# Nanobody mutations at a helical site on chorismate mutase

Target, chorismate mutase from Methanomicrobia: MSLEHIRMDIARVDDDIIRLLARRMELAELVLKEKKRLGLPINDDRQNALVLKRAMEKATELNVDTAAVREVFSILIRMSIDRQHEMSGEGNL

Starting binder, a nanobody (VHH): QVQLQESGGGLVQAGGSLRLSCAASGSSISKNPVTWYRQAPGKQREWVATMEPNGLLIYASSVEGRFTLSRDNAKNTVYLQMNSLKPEDTAVYYCNLSTRRGRYWGQGTQVTVSS

Modelled complex:
Amino acid sequence: MSLEHIRMDIARVDDDIIRLLARRMELAELVLKEKKRLGLPINDDRQNALVLKRAMEKATELNVDTAAVREVFSILIRMSIDRQHEMSGEGNL
Amino acid sequence: QVQLQESGGGLVQAGGSLRLSCAASGSSISKNPVTWYRQAPGKQREWVATMEPNGLLIYASSVEGRFTLSRDNAKNTVYLQMNSLKPEDTAVYYCNLSTRRGRYWGQGTQVTVSS
């Protein structure tokens, strides 16, 4: 397989990653709806820790650097929290 | 100027125990997550356990029930008590302090578990 074909495959993987990020953000919006219905706070430290644990366990299973995966998922959690605050009127608009 | 030093590694027979220490300077362990990772030859870094600033302790499934985190804030040190050790626990163990300004690693301490 040529370097050009490998780079094309990486680009396809990157597209899939972005599509999954978009889906994850849609789910963050649904989570906010349910939190409002139940009177729950947006930030949940225990749930965030469980998300990180699950991600690092999966990374271990796949032999991926778990320290790097922790960093990626910390960003994803921050993105979700920031989006929920924005939608709730706690952000800029 | 943040520095971490692991200690307490060594050679131990299966079923034995070791206590690892991660002593920090230049930053407080009580205000930041402290994580133990391990790395065996030919493998990527594997998460072992995390102490969150609020005191929440989280363990990888492979070590839960055998390993216990604790800390001594006066000594700015986190401990990993490792009981019922198995040959698959053989690795270099690293502690990591994650702060807003960066990620800091110690040099590691070797743990070797013989059968």
């Amino acid at each position: 397989m040529s370097l050009e074909h490998i780079r094309m495959d990486i680009a396809r993987v990157d597209d899939d990653i972005i599509r999954l990020l978009a889906r994850r953000m849609e789910l963050a919006e649904l989570v906010l709806k349910e939190k409002k219905r139940l009177g729950l706070p947006i930030n949940d430290d225990r749930q965030n820790a469980l998300v990180l644990k699950r991600a690092m366990e999966k990374a271990t299973e796949l032999n991926v650097d778990t320290a790097a995966v922790r960093e990626v998922f910390s960003i994803l959690i921050r993105m979700s929290i920031d989006r929920q605050h924005e939608m709730s009127g706690e952000g800029n608009l | 100027q943040v520095q971490l030093q692991e200690s307490g590694g060594g050679l131990v027979q299966a079923g034995g125990s070791l206590r690892l220490s991660c002593a920090a300077s230049g930053s407080s362990i009580s205000k930041n997550p402290v994580t133990w990772y391990r790395q065996a030859p030919g493998k990527q870094r594997e998460w072992v356990a995390t102490m969150e600033p609020n005191g929440l302790l989280i363990y990888a499934s492979s070590v839960e029930g055998r390993f216990t985190l604790s800390r001594d804030n006066a000594k700015n040190t986190v401990y990993l008590q490792m009981n019922s050790l198995k040959p698959e626990d053989t690795a270099v163990y690293y502690c990591n302090l994650s702060t807003r300004r960066g990620r800091y690693w110690g040099q590691g301490t070797q743990v070797t578990v013989s059968s």

The site comprises helical target residues from D45 to E71, with a loop at N63 to D65. Residues are numbered sequentially along each chain, not by an antibody scheme. All structures and effects here come from computational prediction rather than measurement.

The binder's framework supplies much of the starting interface. Its Q44 and R45 grip the target loop, while its W47 lies against target K53, M56, E57 and T66. From CDR2, binder E52 forms a salt bridge with target R70.

Every mutation is on the binder. Each candidate is built from, and compared with, the template, meaning the best design so far.

## 1. R103Q

Binder R103, in CDR3, packs against target E71. With R103Q, predicted affinity increases over the starting design, and this candidate becomes the template.

Q103 only grazes E71. The arginine had no salt bridge to lose, so a shorter, neutral side chain may be easier to accommodate, though the contacts do not explain the gain.

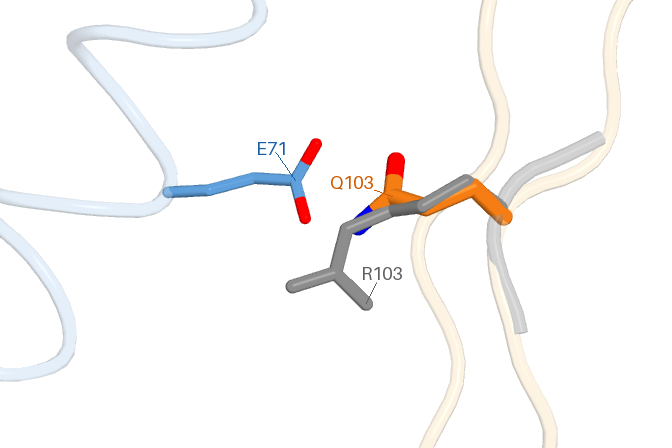
R103Q beside target E71, with the old side chain in gray, the new one in orange and the target in blue. Each close-up shows one of several predicted models, with close polar atoms joined by dashes; the discussion ignores those that don't recur across predictions.

## 2. T50L, I58V and Y59R

In CDR2, T50 brushes target R70, I58 packs against target A49 and K53, and Y59 has a backbone hydrogen bond with K53. Relative to the template, these mutations make the predicted interaction far weaker.

The candidate cannot be docked reliably. Leucine may crowd position 50, or arginine may be repelled by K53, but the effects cannot be separated.

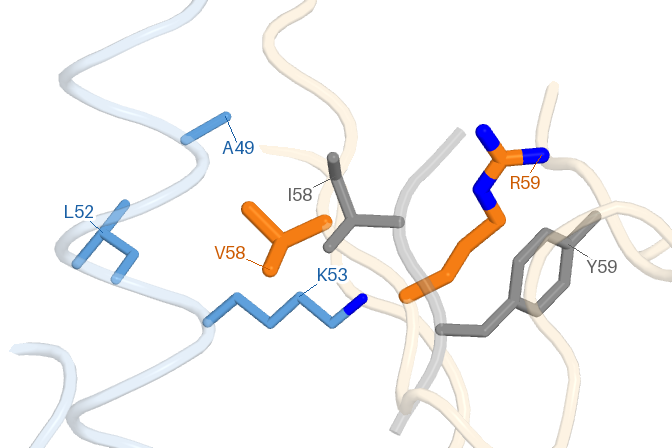
I58V and Y59R with target A49, L52 and K53.

## 3. T50D, Y59I and Q103G

Consider changing T50 and Q103, which lightly touch target R70 and E71 respectively, along with Y59, bonded to target K53. The combination is predicted to worsen binding.

D50 gains a salt bridge with R70, I59 keeps the backbone bond, and G103 has no lasting contact. Binder R45 loses its packing on target D65 and its backbone-to-backbone bond with T66, which may outweigh the new charge pair.

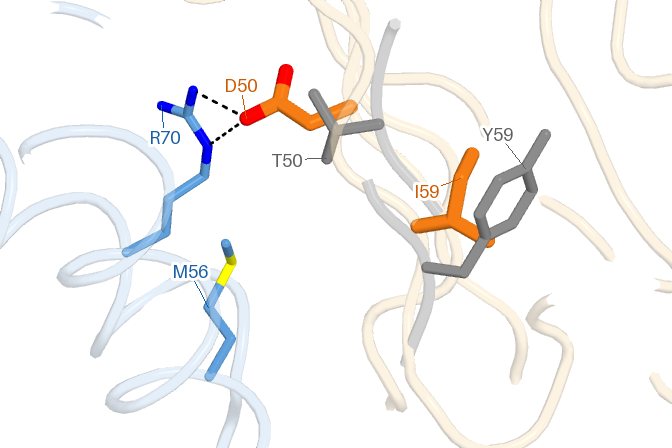
Y59I and T50D with target M56 and R70.

## 4. P33V, L56I and I58T

P33, in CDR1, skims target R70. In CDR2, L56 lightly touches target R46 and A49, and I58 rests on A49 and K53. Predicted binding surpasses that of the template, and all three mutations are carried forward.

V33 still only skims R70, while I56 packs against target D45 and R46, and T58 against A49. Isoleucine's branching near the backbone may suit this helix surface, although no mutation is tested alone.

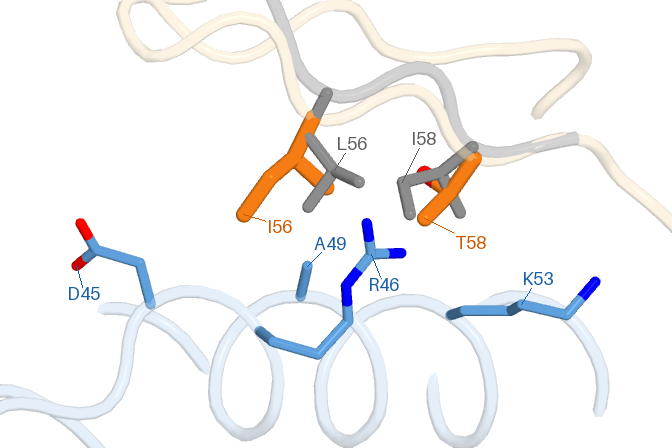
L56I and I58T with target D45, R46, A49 and K53.

## 5. I29V, N54S and L57I

I29, in CDR1, has no persistent target contact. In CDR2, N54 hydrogen-bonds to target D45 and L57 grazes target R46. This candidate's predicted affinity roughly matches that of the template, which is retained.

V29 stays clear of the target, I57 still grazes R46, and S54 keeps only faint contact with D45. The lost hydrogen bond seems to be worth little.

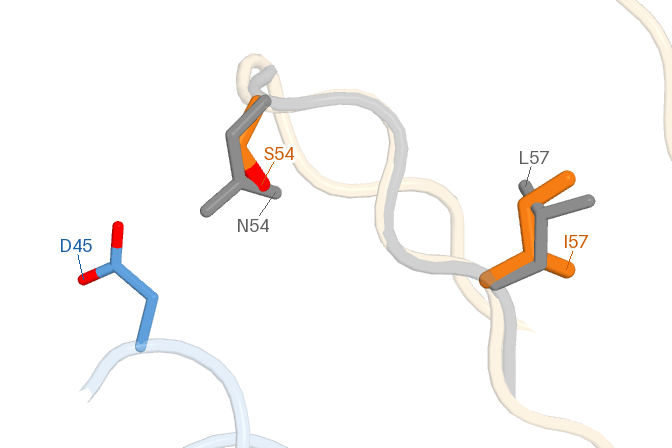
N54S and L57I with target D45.

## 6. I29V, N54S and R101S

Of these residues, only N54 engages the target, at D45; I29 and the CDR3 residue R101 make no regular contact. The mutations leave the modelled interaction neither stronger nor weaker, and the template stands.

S54 again just brushes D45. V29 and S101 remain off the interface, which probably explains why removing a charge goes unnoticed.

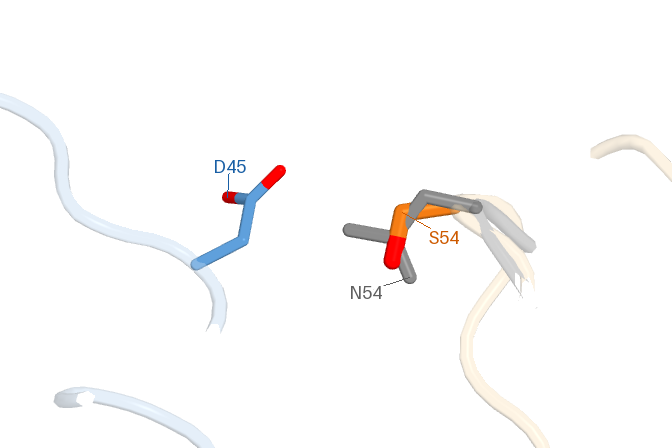
N54S beside target D45.

## 7. V33Y, Y59E and Q103K

Here V33 grazes target R70, Y59 bonds to target K53, and Q103 packs against target E71. Replacing them together is expected to worsen binding greatly.

All three contacts persist, but a salt bridge between binder E64 and K53 disappears. Neither new charge forms a bridge of its own, despite an oppositely charged target residue nearby. The contacts leave the size of the drop unexplained.

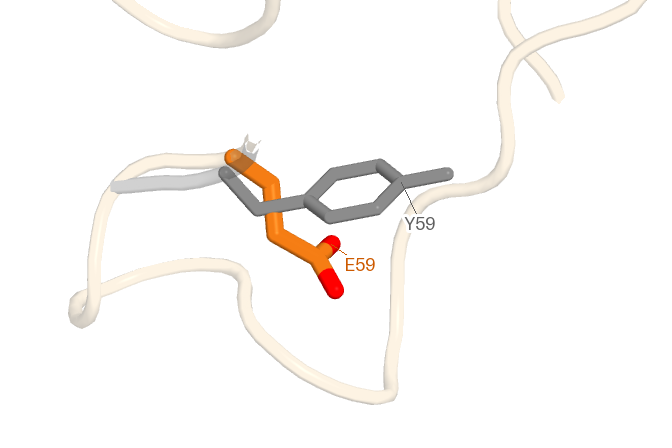
Y59E, with no target residue close enough to be drawn.

## 8. T35M

T35, in CDR1, makes slight contact with target R70. Predicted binding by the T35M variant trails that of the template.

Methionine packs against R70, but binder W47 loses its packing on target E57. The longer side chain may gain its contact by disturbing the fit of the framework.

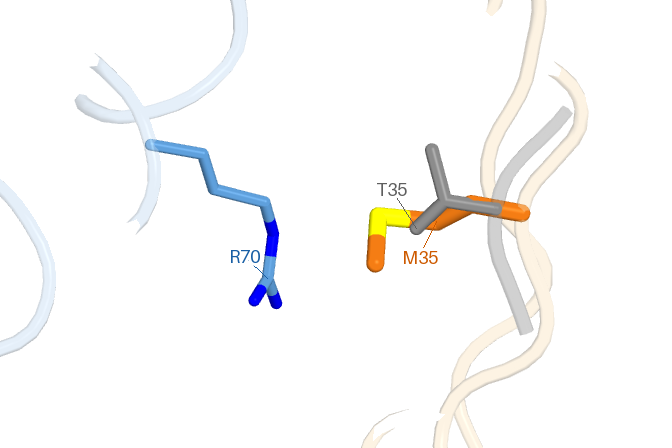
T35M beside target R70.

## 9. V33T, T50A and Y59F

V33 skims target R70, T50 skims both M56 and R70, and Y59 holds the backbone bond to target K53. With these mutations, predicted affinity falls far below the template's.

T33 and F59 keep their contacts, while A50 no longer reaches the target. Binder Q44 also loses its hydrogen bond to target N63 and its packing on D65. Small changes may have shifted the nanobody on the loop, though which is responsible is unknown.

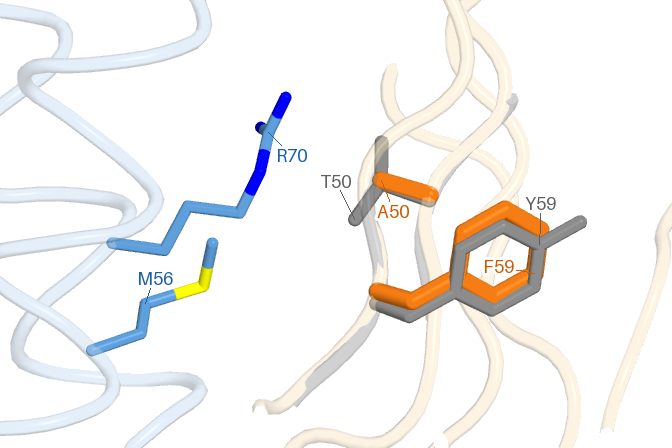
Y59F and T50A with target M56 and R70.

## 10. V33E, T50R and I56E

V33 and T50 lie at the edge of target R70, with T50 also near M56, and I56 packs against target D45 and R46. Relative to the template, the three charges make the predicted interaction much weaker.

No trustworthy binding geometry emerges. Plausibly, R50 crowds and repels R70, while E56 replaces nonpolar packing with an acid next to D45.

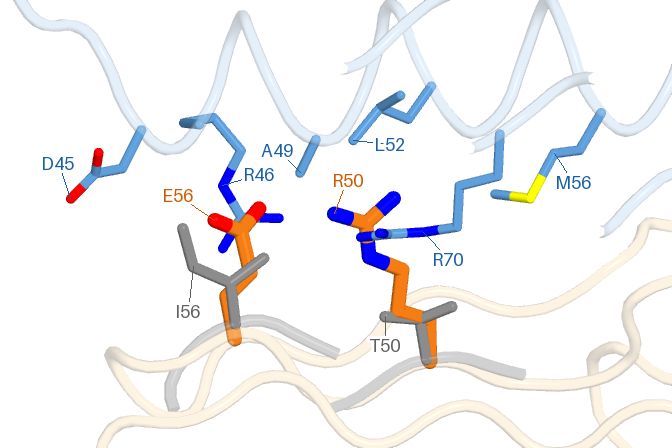
T50R and I56E overlaid on the template's pose, with target D45, R46, A49, L52, M56 and R70.

## 11. T35D, L57I and Q103M

Consider mutating T35 and L57, which brush target R70 and R46 respectively, together with Q103, which rests on target E71. This set lowers predicted binding.

D35 forms a salt bridge with R70, while I57 and M103 keep their predecessors' contacts. As with D50, an added bridge comes without a net gain, perhaps because stripping water from the acid costs more than the pairing returns.

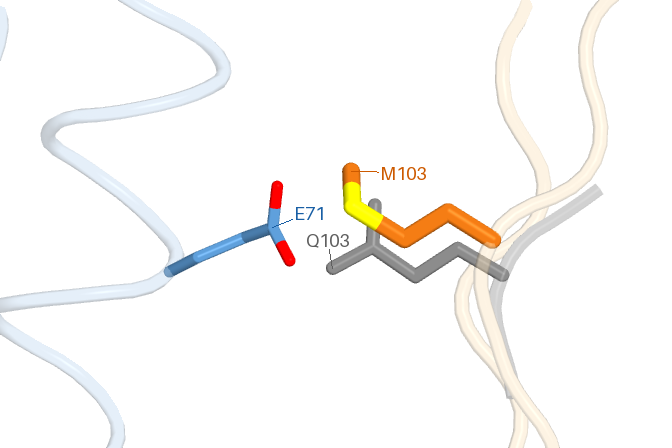
Q103M beside target E71.

## 12. I29V, I56L and T58V

I29 is off the interface, I56 packs against target D45 and R46, and T58 against target A49. Predicted binding resembles that of the template, which stays in place.

V29 remains out of contact, L56 touches D45, R46 and A49 only lightly, and V58 packs against target K53. Both CDR2 positions seem to tolerate similarly sized replacements, so isoleucine at 56 is not essential.

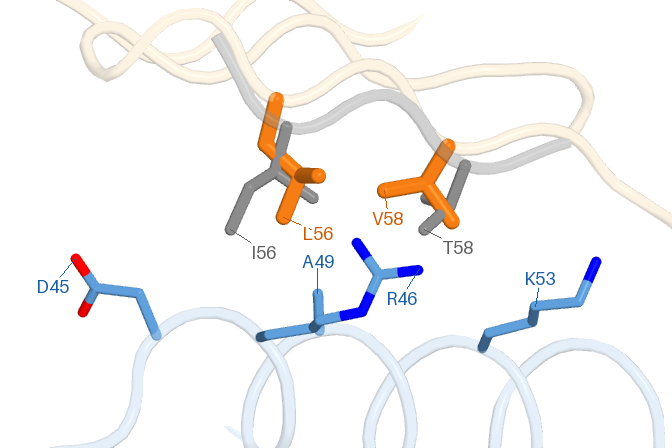
I56L and T58V with target D45, R46, A49 and K53.

## 13. N54S

N54, hydrogen-bonded to target D45, is now changed alone. Predicted affinity is about level with the template's, and the mutation is not adopted.

Serine makes only glancing contact with D45. This isolates what candidates 5 and 6 suggest: the hydrogen bond is dispensable, possibly because water can satisfy the same groups.

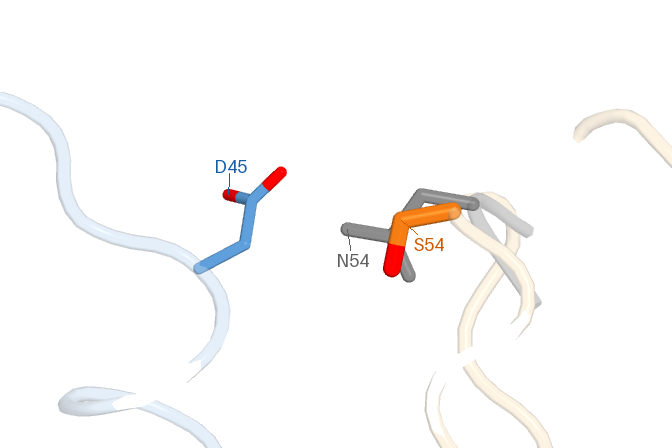
The single mutation N54S with target D45.

## 14. K31S, P53S and N54S

K31 in CDR1 and P53 in CDR2 have no sustained target contact, and N54 bonds to target D45. Relative to the template, the three serines make the predicted interaction stronger, and this candidate becomes the new template.

S31 and S53 stay off the target, but S54 now packs against D45. Since N54S alone changes little, the gain appears to need at least one of the other mutations. Removing proline may let CDR2 settle closer to the helix.

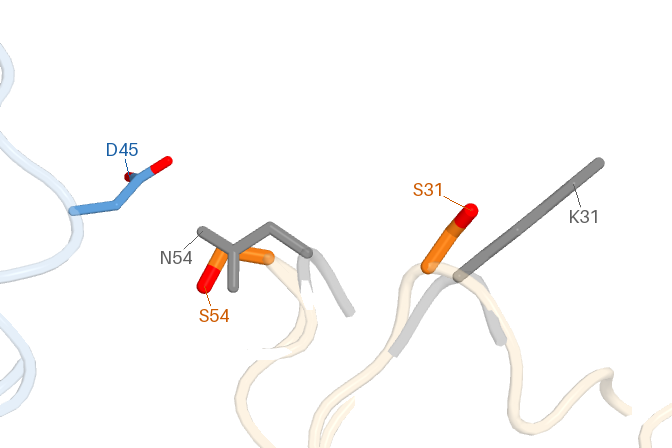
N54S and K31S with target D45.

## 15. Y59H

Y59 contacts target K53 through a backbone hydrogen bond. Y59H is predicted to leave binding about where it is, so the template keeps tyrosine.

Histidine preserves that bond and, like tyrosine, offers a ring with a polar group. The bridge from binder E64 to K53 is lost at little apparent cost, so its loss alone is unlikely to explain candidate 7.

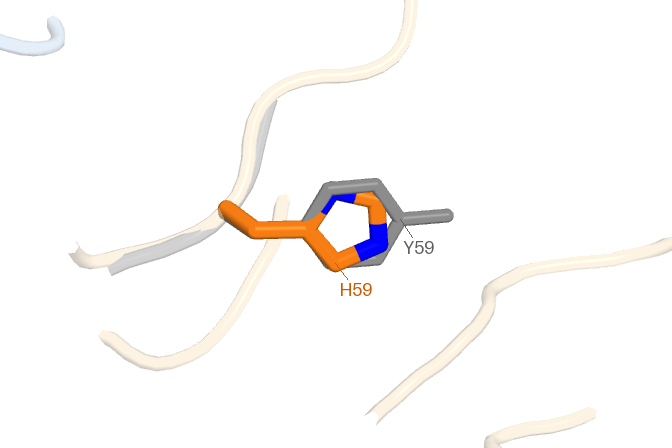
Y59H, with no target residue near enough to appear.

## 16. T35E, I56W and Y59Q

T35 grazes target R70, I56 lies against target D45 and R46, and Y59 bonds to target K53. Predicted binding by this variant trails the template's by a wide margin.

E35 packs against R70 and forms a salt bridge, Q59 keeps the backbone bond, and W56 packs on R46 alone. Binder S54 loses its packing on D45, and binder W47 its packing on target E57, as with T35M. Added bulk at 35 and 56 may pry the surfaces apart.

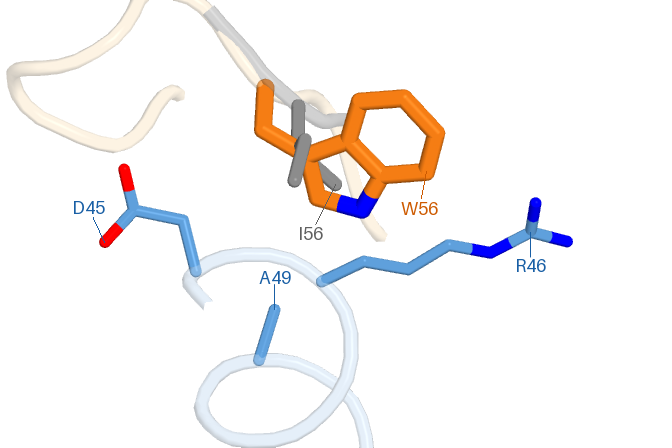
I56W with target D45, R46 and A49.

## 17. T58K

In this template, T58 lightly touches target A49 and K53. With T58K, predicted affinity decreases sharply.

The complex can no longer be modelled with confidence. Isoleucine, valine and threonine all appear here in well-performing designs, so lysine's length and positive charge, between target R46 and K53, are the likely trouble.

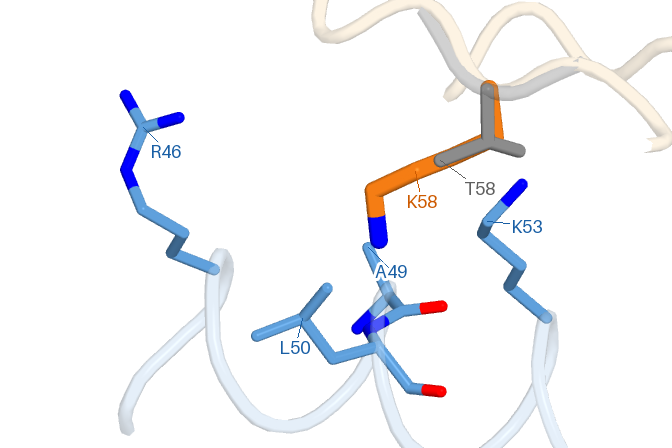
T58K overlaid on the template's pose, with target R46, A49, L50 and K53.

## 18. E52Q

E52, in CDR2, forms a salt bridge with target R70. Relative to the template, E52Q makes the predicted interaction far weaker.

Glutamine loses the bridge and merely brushes target A49 and L52. Because it is nearly the same shape as glutamate, the result points to the negative charge as the key feature.

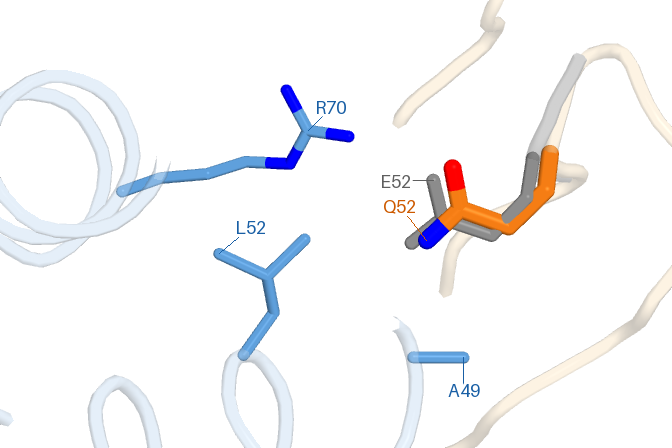
E52Q with target A49, L52 and R70.

## The best design and what the target favors

Candidate 14 is the best overall, with a confidently modelled interface and far better predicted binding than the start. It carries K31S, P33V, P53S, N54S, L56I, I58T and R103Q.

Final sequence: QVQLQESGGGLVQAGGSLRLSCAASGSSISSNVVTWYRQAPGKQREWVATMESSGILTYASSVEGRFTLSRDNAKNTVYLQMNSLKPEDTAVYYCNLSTRRGQYWGQGTQVTVSS

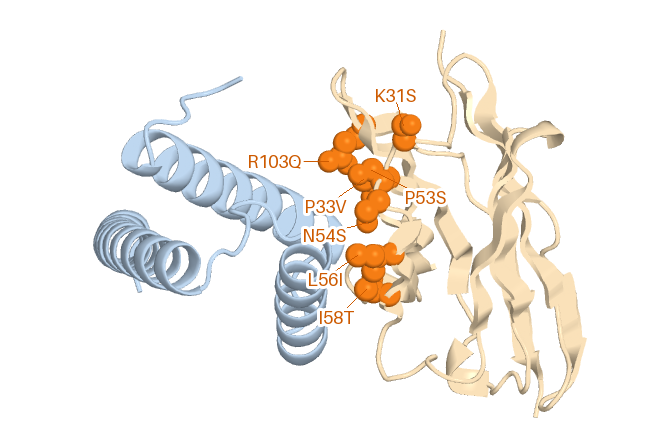
The final complex, with the target in pale blue, the binder in pale orange and side chains that differ from the start as orange spheres.

The predictions favor preserving the binder's framework contacts: Q44 and R45 on the target loop and T66, W47 across the helix face, S61 bonded to target E57, and Y37 and W105 on target A67. These residues are never mutated, but several weaker candidates lose contacts at Q44, R45 or W47.

Target R70 calls for a negative charge at binder position 52. Extra acids at 35 or 50 form bridges, yet appear only in weaker candidates, so threonine remains the safer choice at both.

Along target D45 to K53, the predictions favor modest, uncharged binder side chains: serine at 54 together with those at 31 and 53, isoleucine or leucine at 56, and threonine or valine at 58. Position 59 accepts tyrosine or histidine, with other replacements seen only in weaker combinations. Near target E71, glutamine at binder position 103 is preferred to arginine.

Avoid neutralizing binder E52, placing lysine at 58 or lengthening 35, and be wary of bulk or charge at 50 and 56. On this surface, an added contact often comes with the loss of an existing one.